A phenylalanine on a strand of the target lay at the centre of the site, where several side chains of the starting nanobody (VHH) gathered around its ring. The target was a MerR-like DNA binding protein from Hyphomicrobiales, or possibly one domain of it.

Target sequence: MKLTVTAVAHATGVPPALLMQWVSRGVVSYGEGDEPPAGQGIAAVFGRRRLTQVAITGALTRAGAMPGRAARLAFAFSDRENGVDEDGAFLRRTASELFSSRESFLVAAPTDPPVVVGVPPGTAHSRIVAAACNWTNPPGTLVLHLDPIVLAAFSRAASLH

Starting nanobody sequence: QVQLVESGGGLVQAGGSLRLSCAASGFTVSGYIMHWYRQAPGKEREWVAAIGPKKGGTHYADSVKGRFTISRDNAKNTVYLQMNSLKPEDTAVYYCNVELLDPDGYAVDYWGQGTQVTVSS

Structure prediction before any mutation:
Amino acid sequence: MKLTVTAVAHATGVPPALLMQWVSRGVVSYGEGDEPPAGQGIAAVFGRRRLTQVAITGALTRAGAMPGRAARLAFAFSDRENGVDEDGAFLRRTASELFSSRESFLVAAPTDPPVVVGVPPGTAHSRIVAAACNWTNPPGTLVLHLDPIVLAAFSRAASLH
Amino acid sequence: QVQLVESGGGLVQAGGSLRLSCAASGFTVSGYIMHWYRQAPGKEREWVAAIGPKKGGTHYADSVKGRFTISRDNAKNTVYLQMNSLKPEDTAVYYCNVELLDPDGYAVDYWGQGTQVTVSS
């Protein structure tokens, strides 16, 4: 997957100028699958990992999170492979991929690495929250449903081709 | 400073047992997902086992399920891999791994130097 700034902006709802500001300030950094600008007149190319990171960062900032924190939380989904089930058992995942037979949630506490949690479809929200509290220091724990955000970004990116 | 130090590797005959240790410093092992990986010569590093934070459960790769057990001792800040019924295909360097926040708040992997396990037929 190779996307222009404009394509990522369209897919995520993040304005192009804001996305490039995040890049220039190191809020979002080029990484695996991206092609930084090679010189004058050569545009950056963003891969699947940046698309999902920008999508989640955008959703979190629209919900009031500071961009730096939002991008760091999003990185756990976009670039990391750790996940757990509702009981805290490890579920290996692929970076930037939703779980295929589970709903995906981002769980974050102030002092811990965020964790991607995969739960069976239809799992009660109270059980998801209880599971999150079991793994984290609960004051200020954030729980974000990833599927709607990530699926929308992929759907919009695909509509540009 | 985060540090992981593996030990307990060695040469063992097929069917034998070994217990690997991963002594951790700079963080508390019970607060994070702890992993064992292994890498045989000329192969990609492969995941072996994980233990979840706090009361989290254990999980294993299919190739080791029923033979290996991951555990931890919180008082010693140490993670273990008990390896039973060892096979020649278990021959590899075994690595301990944890994901933590770096100073900028990004989740990143930390690895030990590894410990060699050699299983003779």
């Amino acid at each position: 997957m190779k996307l222009t700034v404009t394509a990522v902006a369209h897919a995520t709802g993040v304005p192009p100028a804001l996305l490039m500001q995040w890049v220039s300030r190191g809020v979002v950094s080029y990484g695996e699958g991206d092609e930084p600008p090679a010189g004058q007149g050569i545009a950056a190319v963003f891969g699947r990992r940046r698309l999902t990171q920008v999508a989640i960062t955008g959703a979190l900032t629209r919900a009031g999170a500071m961009p730096g924190r939002a991008a760091r939380l999003a990185f756990a989904f976009s670039d990391r492979e750790n996940g757990v089930d509702e009981d805290g058992a490890f579920l290996r995942r692929t970076a930037s991929e939703l779980f295929s037979s589970r709903e995906s949630f981002l769980v974050a506490a102030p002092t811990d690495p965020p964790v991607v949690v995969g739960v069976p479809p239809g799992t009660a929200h109270s059980r998801i929250v209880a599971a999150a509290c079991n793994w984290t220091n609960p004051p200020g724990t954030l729980v974000l449903h990833l599927d709607p955000i990530v699926l929308a970004a992929f759907s919009r990116a695909a509509s540009l081709h | 400073q985060v540090q992981l130090v593996e030990s307990g590797g060695g040469l063992v005959q097929a069917g034998g047992s070994l217990r690997l240790s991963c002594a951790a410093s700079g963080f508390t092992v019970s607060g994070y997902i702890m992993h064992w990986y292994r890498q045989a010569p000329g192969k990609e590093r492969e995941w072996v086992a994980a233990i979840g934070p706090k009361k989290g459960g254990t999980h294993y790769a299919d190739s080791v399920k029923g033979r290996f057990t991951i555990s931890r001792d919180n008082a010693k800040n140490t993670v273990y891999l008990q390896m039973n019924s060892l096979k020649p295909e278990d021959t590899a360097v075994y690595y301990c791994n944890v994901e933590l926040l770096d100073p900028d708040g990004y989740a990143v992997d930390y690895w030990g130097q590894g410990t060699q396990v050699t299983v003779s037929s």

All structures were predicted and all outcomes computed at their interfaces, with nothing measured. Numbering is sequential along each chain and follows no antibody scheme.

That phenylalanine, Phe90, met the binder's Ile33, His35, Trp47, Ala50 and His59, while CDR3 reached the target's Arg72, Arg80 and Pro113. Each mutant was compared with the parent sequence, meaning the best design up to that point, and replaced it only by ranking better.

G52R put a long, charged side chain on a CDR2 glycine that had only grazed the target's Gly88. The mutant ranked worse. It could not be placed reliably on the target, perhaps because there was too little room for arginine so near the target's backbone.

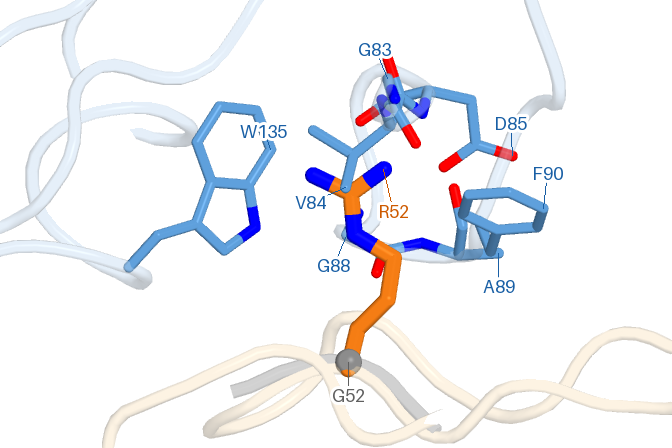
G52R is laid onto the parent's pose, with the old residue in gray, the new in orange, and target residues including Gly88, Ala89 and Phe90 in blue. Throughout, dashed lines are the polar contacts of just the one model drawn; the text counts only contacts that most of the models share.

In Y32R+K55R+G56D, the original Tyr32 of CDR1 had rested on the target's Pro113. In CDR2, Lys55 had lacked a steady partner and Gly56 had brushed the target's Asp87 and Gly88. This combination ranked better and became the parent sequence. Arg32 formed a salt bridge with the target's Asp112, and the backbone of the binder's Gly105 gained a hydrogen bond to Arg72, while Arg55 and Asp56 made no consistent contact. The new charge pair was a plausible cause, but none of the substitutions was tested alone.

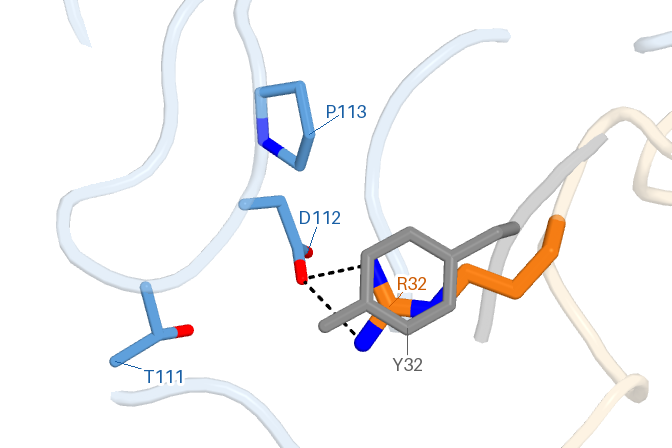
Y32R is shown beside the target's Thr111, Asp112 and Pro113.

His59 of CDR2, which now lay against Phe90 and hydrogen-bonded to the backbone of the target's Arg92, was changed by H59L. The result ranked worse. Leucine still touched Phe90 but made no hydrogen bond, and the binder's Glu99 lost a contact with Pro113. A flat ring with a polar group may have suited this spot better than a branched hydrocarbon.

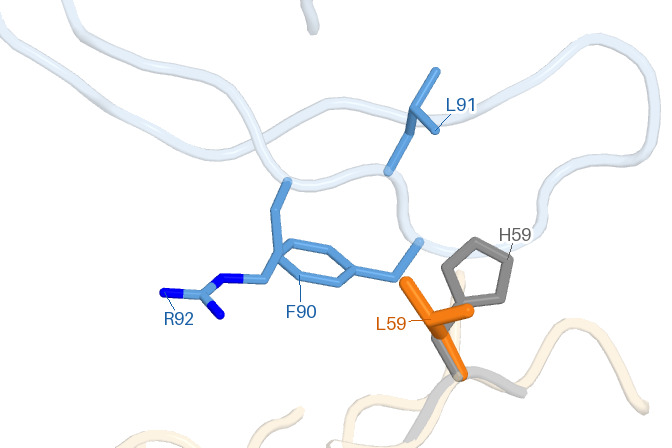
H59L appears near the target's Phe90, Leu91 and Arg92, with the old binder laid onto the new pose.

A107I enlarged a CDR3 alanine that had scarcely reached the target's Arg80 and Pro113. It ranked better and was carried forward. Isoleucine nestled against the target's Phe75, Ala76, Arg80 and Pro114, although the binder's Glu99 and Leu101 lost contact with Pro113 and Thr111, respectively. Covering this largely nonpolar patch probably outweighed those losses.

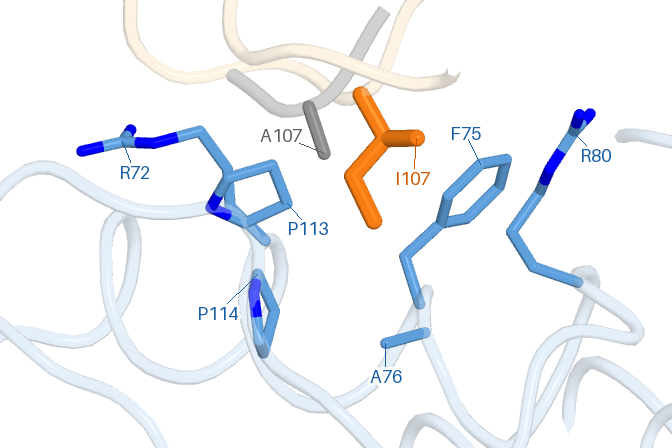
A107I is shown among the target's Phe75, Ala76, Arg80 and Pro114.

I107K then exchanged that isoleucine, with its contacts to Phe75, Ala76, Arg80 and Pro114, for lysine. The mutant ranked far worse, and its position on the target was uncertain. A positive charge among nonpolar groups and next to Arg80 would be expected to suffer both loss of hydration and repulsion.

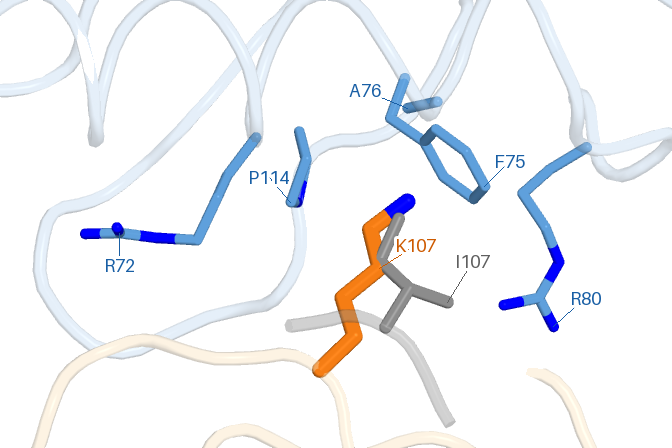
I107K is shown with the target's Phe75, Ala76, Arg80 and Pro114.

Glu99 of CDR3 lay along the target's Arg80, formed a salt bridge with it and hydrogen-bonded to the target's Asn82. Shortening it by E99D left the ranking about the same. Aspartate kept both polar interactions without the packing, which suggested that the extra methylene contributed little. Glutamate stayed in the parent sequence.

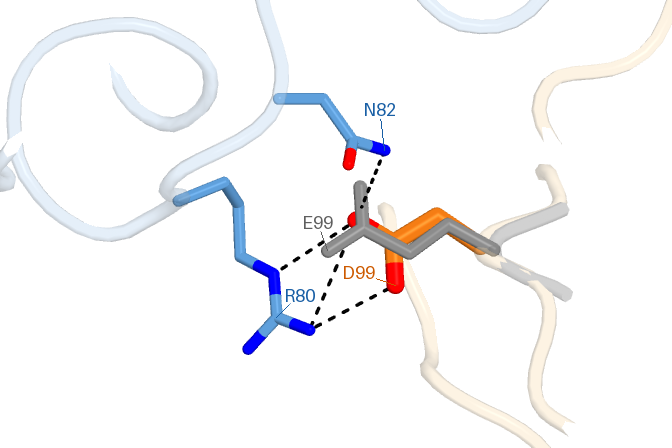
E99D is shown beside the target's Arg80 and Asn82.

H59Y returned to the binder's His59, whose only steady partner at this stage was Phe90. The mutant ranked about level with the parent sequence and was not adopted. Tyrosine also lay against Phe90. Taken with the leucine result, this pointed to a preference for an aromatic ring, which either histidine or tyrosine could supply.

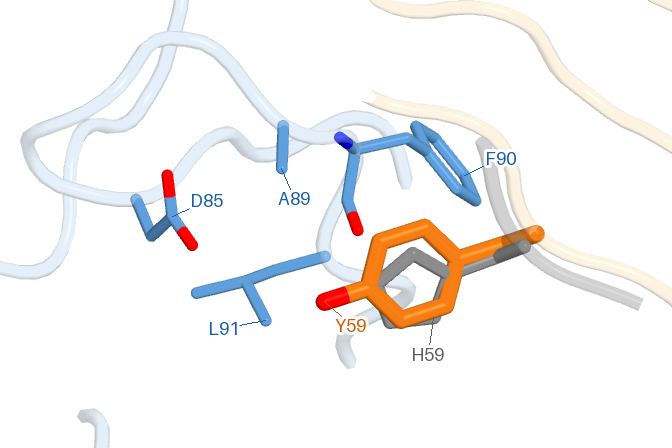
H59Y appears with the target's Ala89, Phe90 and Leu91.

Gly57 of CDR2 had been in faint contact with the target's Ala89 and Phe90 before the substitution G57L. The mutant ranked worse, even though leucine packed against Ala89. The contacts did not explain the decline, but the loop may have depended on the small size or backbone freedom of glycine.

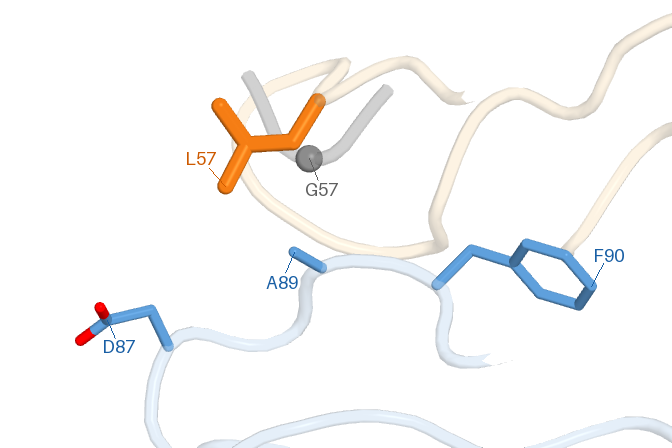
G57L is shown near the target's Asp87, Ala89 and Phe90.

I33L moved the branch point of a CDR1 side chain that touched the target's Asn82, Val84 and Phe90. This isomer ranked worse. Leucine retained Asn82 and Phe90 but lost Val84, so shape seemed to matter here as well as hydrophobicity.

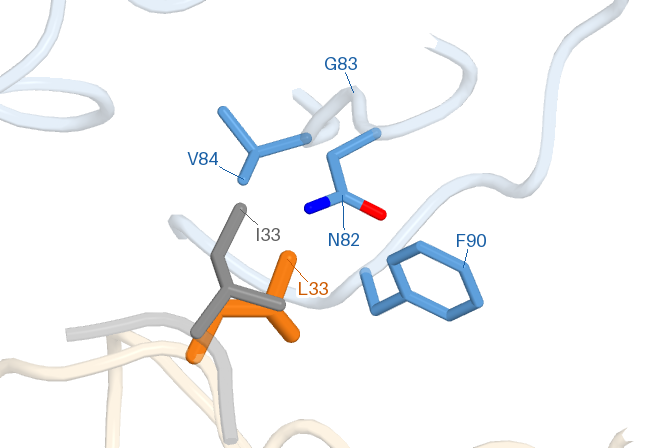
I33L is shown with the target's Asn82, Val84 and Phe90.

With G57W, tryptophan took the place of the binder glycine that skimmed Ala89 and Phe90. It ranked far worse and gave no dependable arrangement of the complex. The decline from glycine through leucine to tryptophan was consistent with a shortage of space.

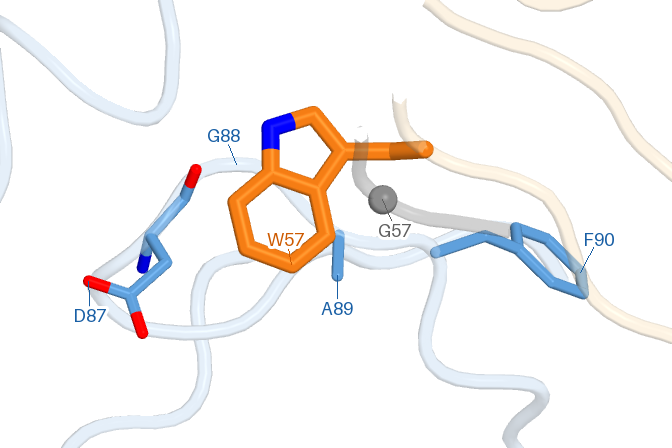
G57W appears beside the target's Asp87, Gly88, Ala89 and Phe90.

G52M introduced a flexible, uncharged side chain where the binder's Gly52 lightly touched the target's Gly88, Ala89 and Phe90. The mutant ranked far worse, and no trustworthy pose emerged. Since neutral methionine fared poorly as well as arginine, bulk was a likelier cause than charge.

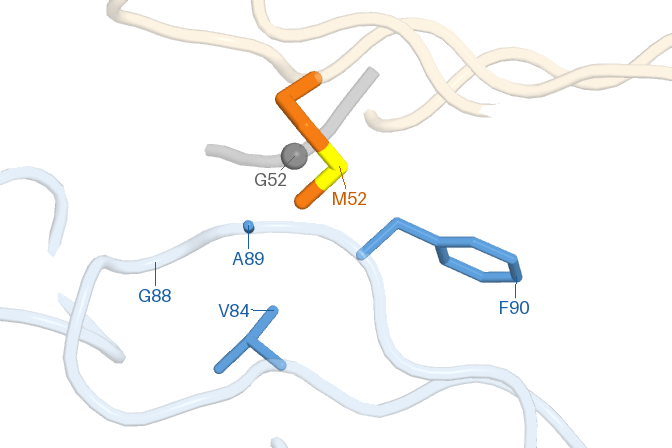
G52M is shown with the target's Val84, Gly88, Ala89 and Phe90.

Tyr106 of CDR3 leaned on the target's Arg72, and Y106N replaced its ring with a small amide. The ranking hardly moved, and tyrosine was retained. Asparagine only just reached Arg72, implying that the ring's contact had added little.

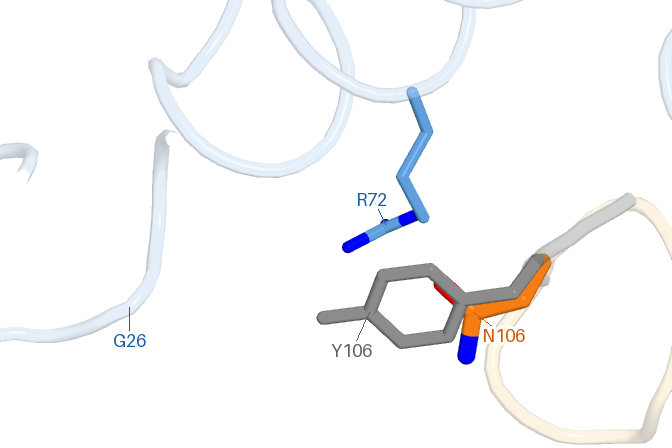
Y106N is shown with the target's Gly26 and Arg72.

P53S+E99Q+L101V altered both CDR2 and CDR3. Pro53 had rested on the target's Val84, Glu99 had engaged Arg80 and Asn82, and Leu101 had covered Asp112 and Pro113. Together the substitutions ranked worse. Ser53 hydrogen-bonded to the Gly88 backbone through both its own backbone and its side chain, but no longer met Val84. Gln99 kept the Arg80 packing and the Asn82 hydrogen bond without the salt bridge, and Val101 reached only Pro113. The lost charge pair or the reduced packing could have been responsible, but their effects could not be separated.

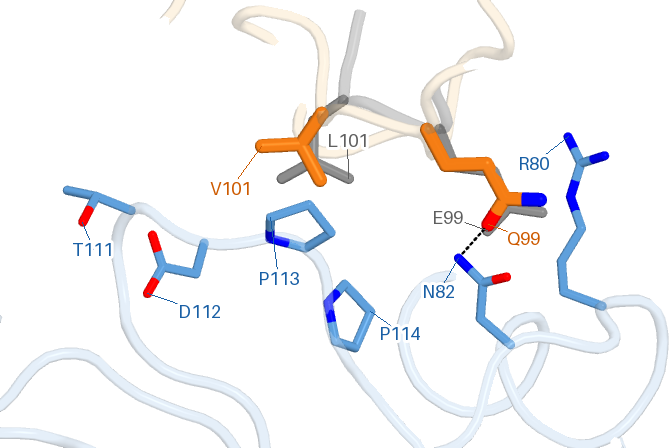
L101V and E99Q appear with the target's Arg80, Asn82, Asp112 and Pro113.

G52A+D104W+D109Y changed the glycine beside the target's Gly88, Ala89 and Phe90 along with two CDR3 aspartates. Asp104 had bonded to Arg72 through its backbone, and Asp109 had formed a salt bridge with Arg80. This mutant ranked far worse. Ala52 pressed on Ala89, Trp104 kept the backbone bond, and Tyr109 traded the salt bridge for packing and a hydrogen bond with Arg80. The binder's Pro53 also lost contact with Val84. Crowding at position 52 and loss of charge at position 109 were both plausible causes, though neither was isolated.

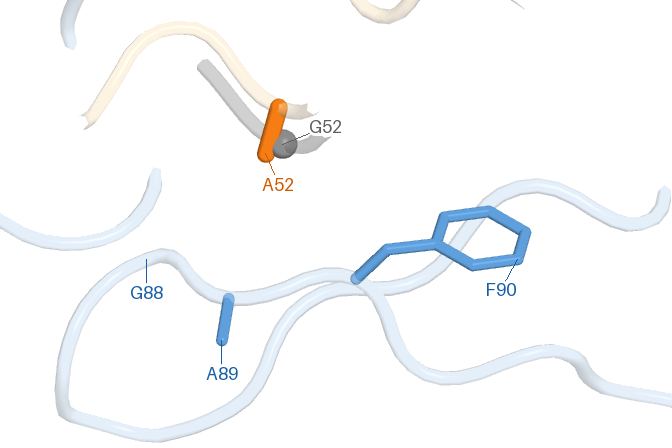
G52A is shown beside the target's Gly88, Ala89 and Phe90.

P53L replaced only the CDR2 proline that sat on the target's Val84. The mutant ranked better and became the parent sequence. Leucine kept Val84, extended to the target's Val115 and Ala132, and made a backbone-to-backbone hydrogen bond with Gly88. Unlike proline, leucine has a backbone NH to donate, which may have allowed that bond. Serine had gained such a bond too, so nonpolar reach was what distinguished leucine and probably contributed to the gain.

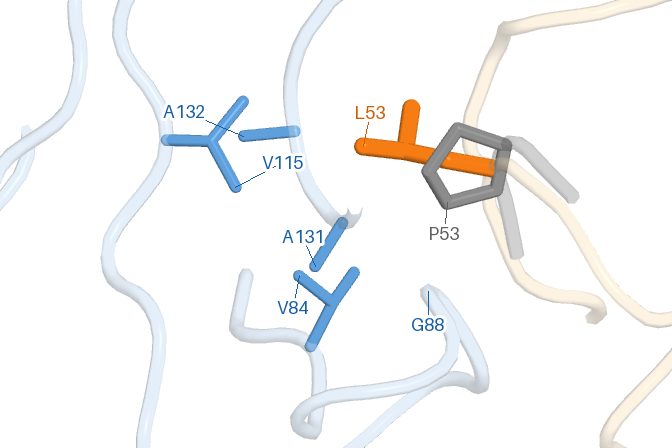
P53L is shown among the target's Val84, Gly88, Val115 and Ala132.

By this point the binder's Arg55 lay against the target's Asp87 and formed a salt bridge with it. R55M, which removed the charge, ranked about the same and was not kept. Methionine preserved the packing, so the salt bridge appeared dispensable, as charge pairs exposed to water often are.

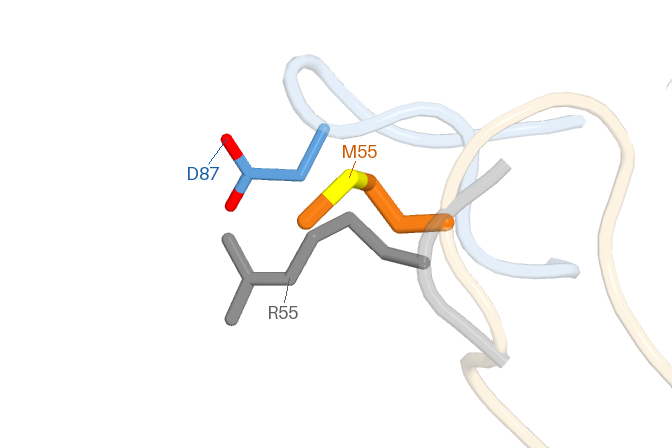
R55M is shown next to the target's Asp87.

D104Y placed an aromatic ring on the CDR3 residue whose backbone hydrogen-bonded to the target's Arg72. The ranking was essentially unchanged, and aspartate remained. Tyrosine made the same bond, as tryptophan had, presumably because it did not involve the side chain.

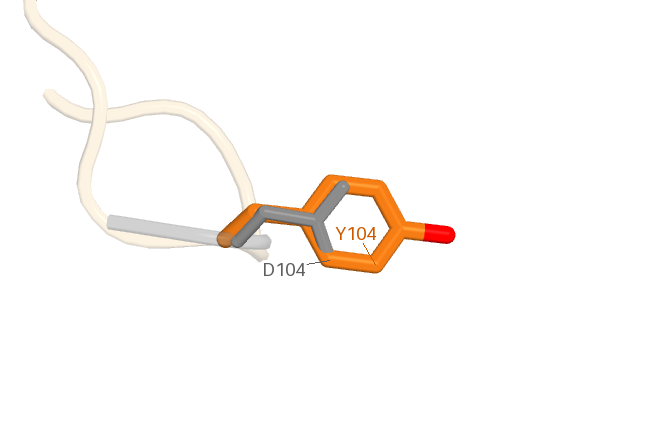
D104Y is shown with no target residue near enough to be drawn.

The best design overall was the one produced by P53L. It carried Y32R+P53L+K55R+G56D+A107I, ranked far better than the starting nanobody, and had a confidently predicted interface.

Final sequence: QVQLVESGGGLVQAGGSLRLSCAASGFTVSGRIMHWYRQAPGKEREWVAAIGLKRDGTHYADSVKGRFTISRDNAKNTVYLQMNSLKPEDTAVYYCNVELLDPDGYIVDYWGQGTQVTVSS

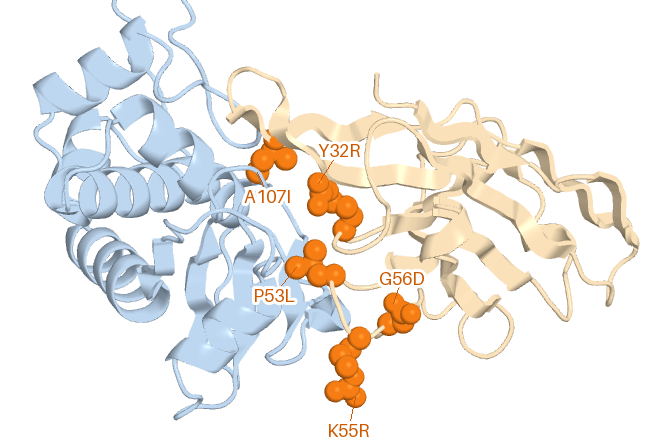
The whole final complex is shown with the target in pale blue, the binder in pale orange, and side chains that differ from the start as orange spheres.

Against this target, the predictions favored nonpolar side chains fitted to particular patches. Isoleucine suited binder position 107, where it finally lay against Ala76, Arg80 and Pro114, and leucine suited position 53, against Val84, Val115 and Ala132. Around the target's Phe90 they favored isoleucine at 33, an aromatic ring at 59 and glycine at 52 and 57. The binder's His35 and Ala50 also lined this region, and Lys54 hydrogen-bonded to the target's backbone, but these were never varied.

The best-ranked design also matched the target's charges, with acidic residues at 99 and 109 facing Arg80 and arginine at 32 facing Asp112, although the evidence for these charges came only from combined substitutions. Either acid served at 99, and positions 55, 104 and 106 tolerated the single substitutions tried. For predicted binding, the changes to avoid were bulk at 52 or 57, a positive charge at 107, leucine at 33 or 59 and, less certainly, removal of the negative charges beside Arg80.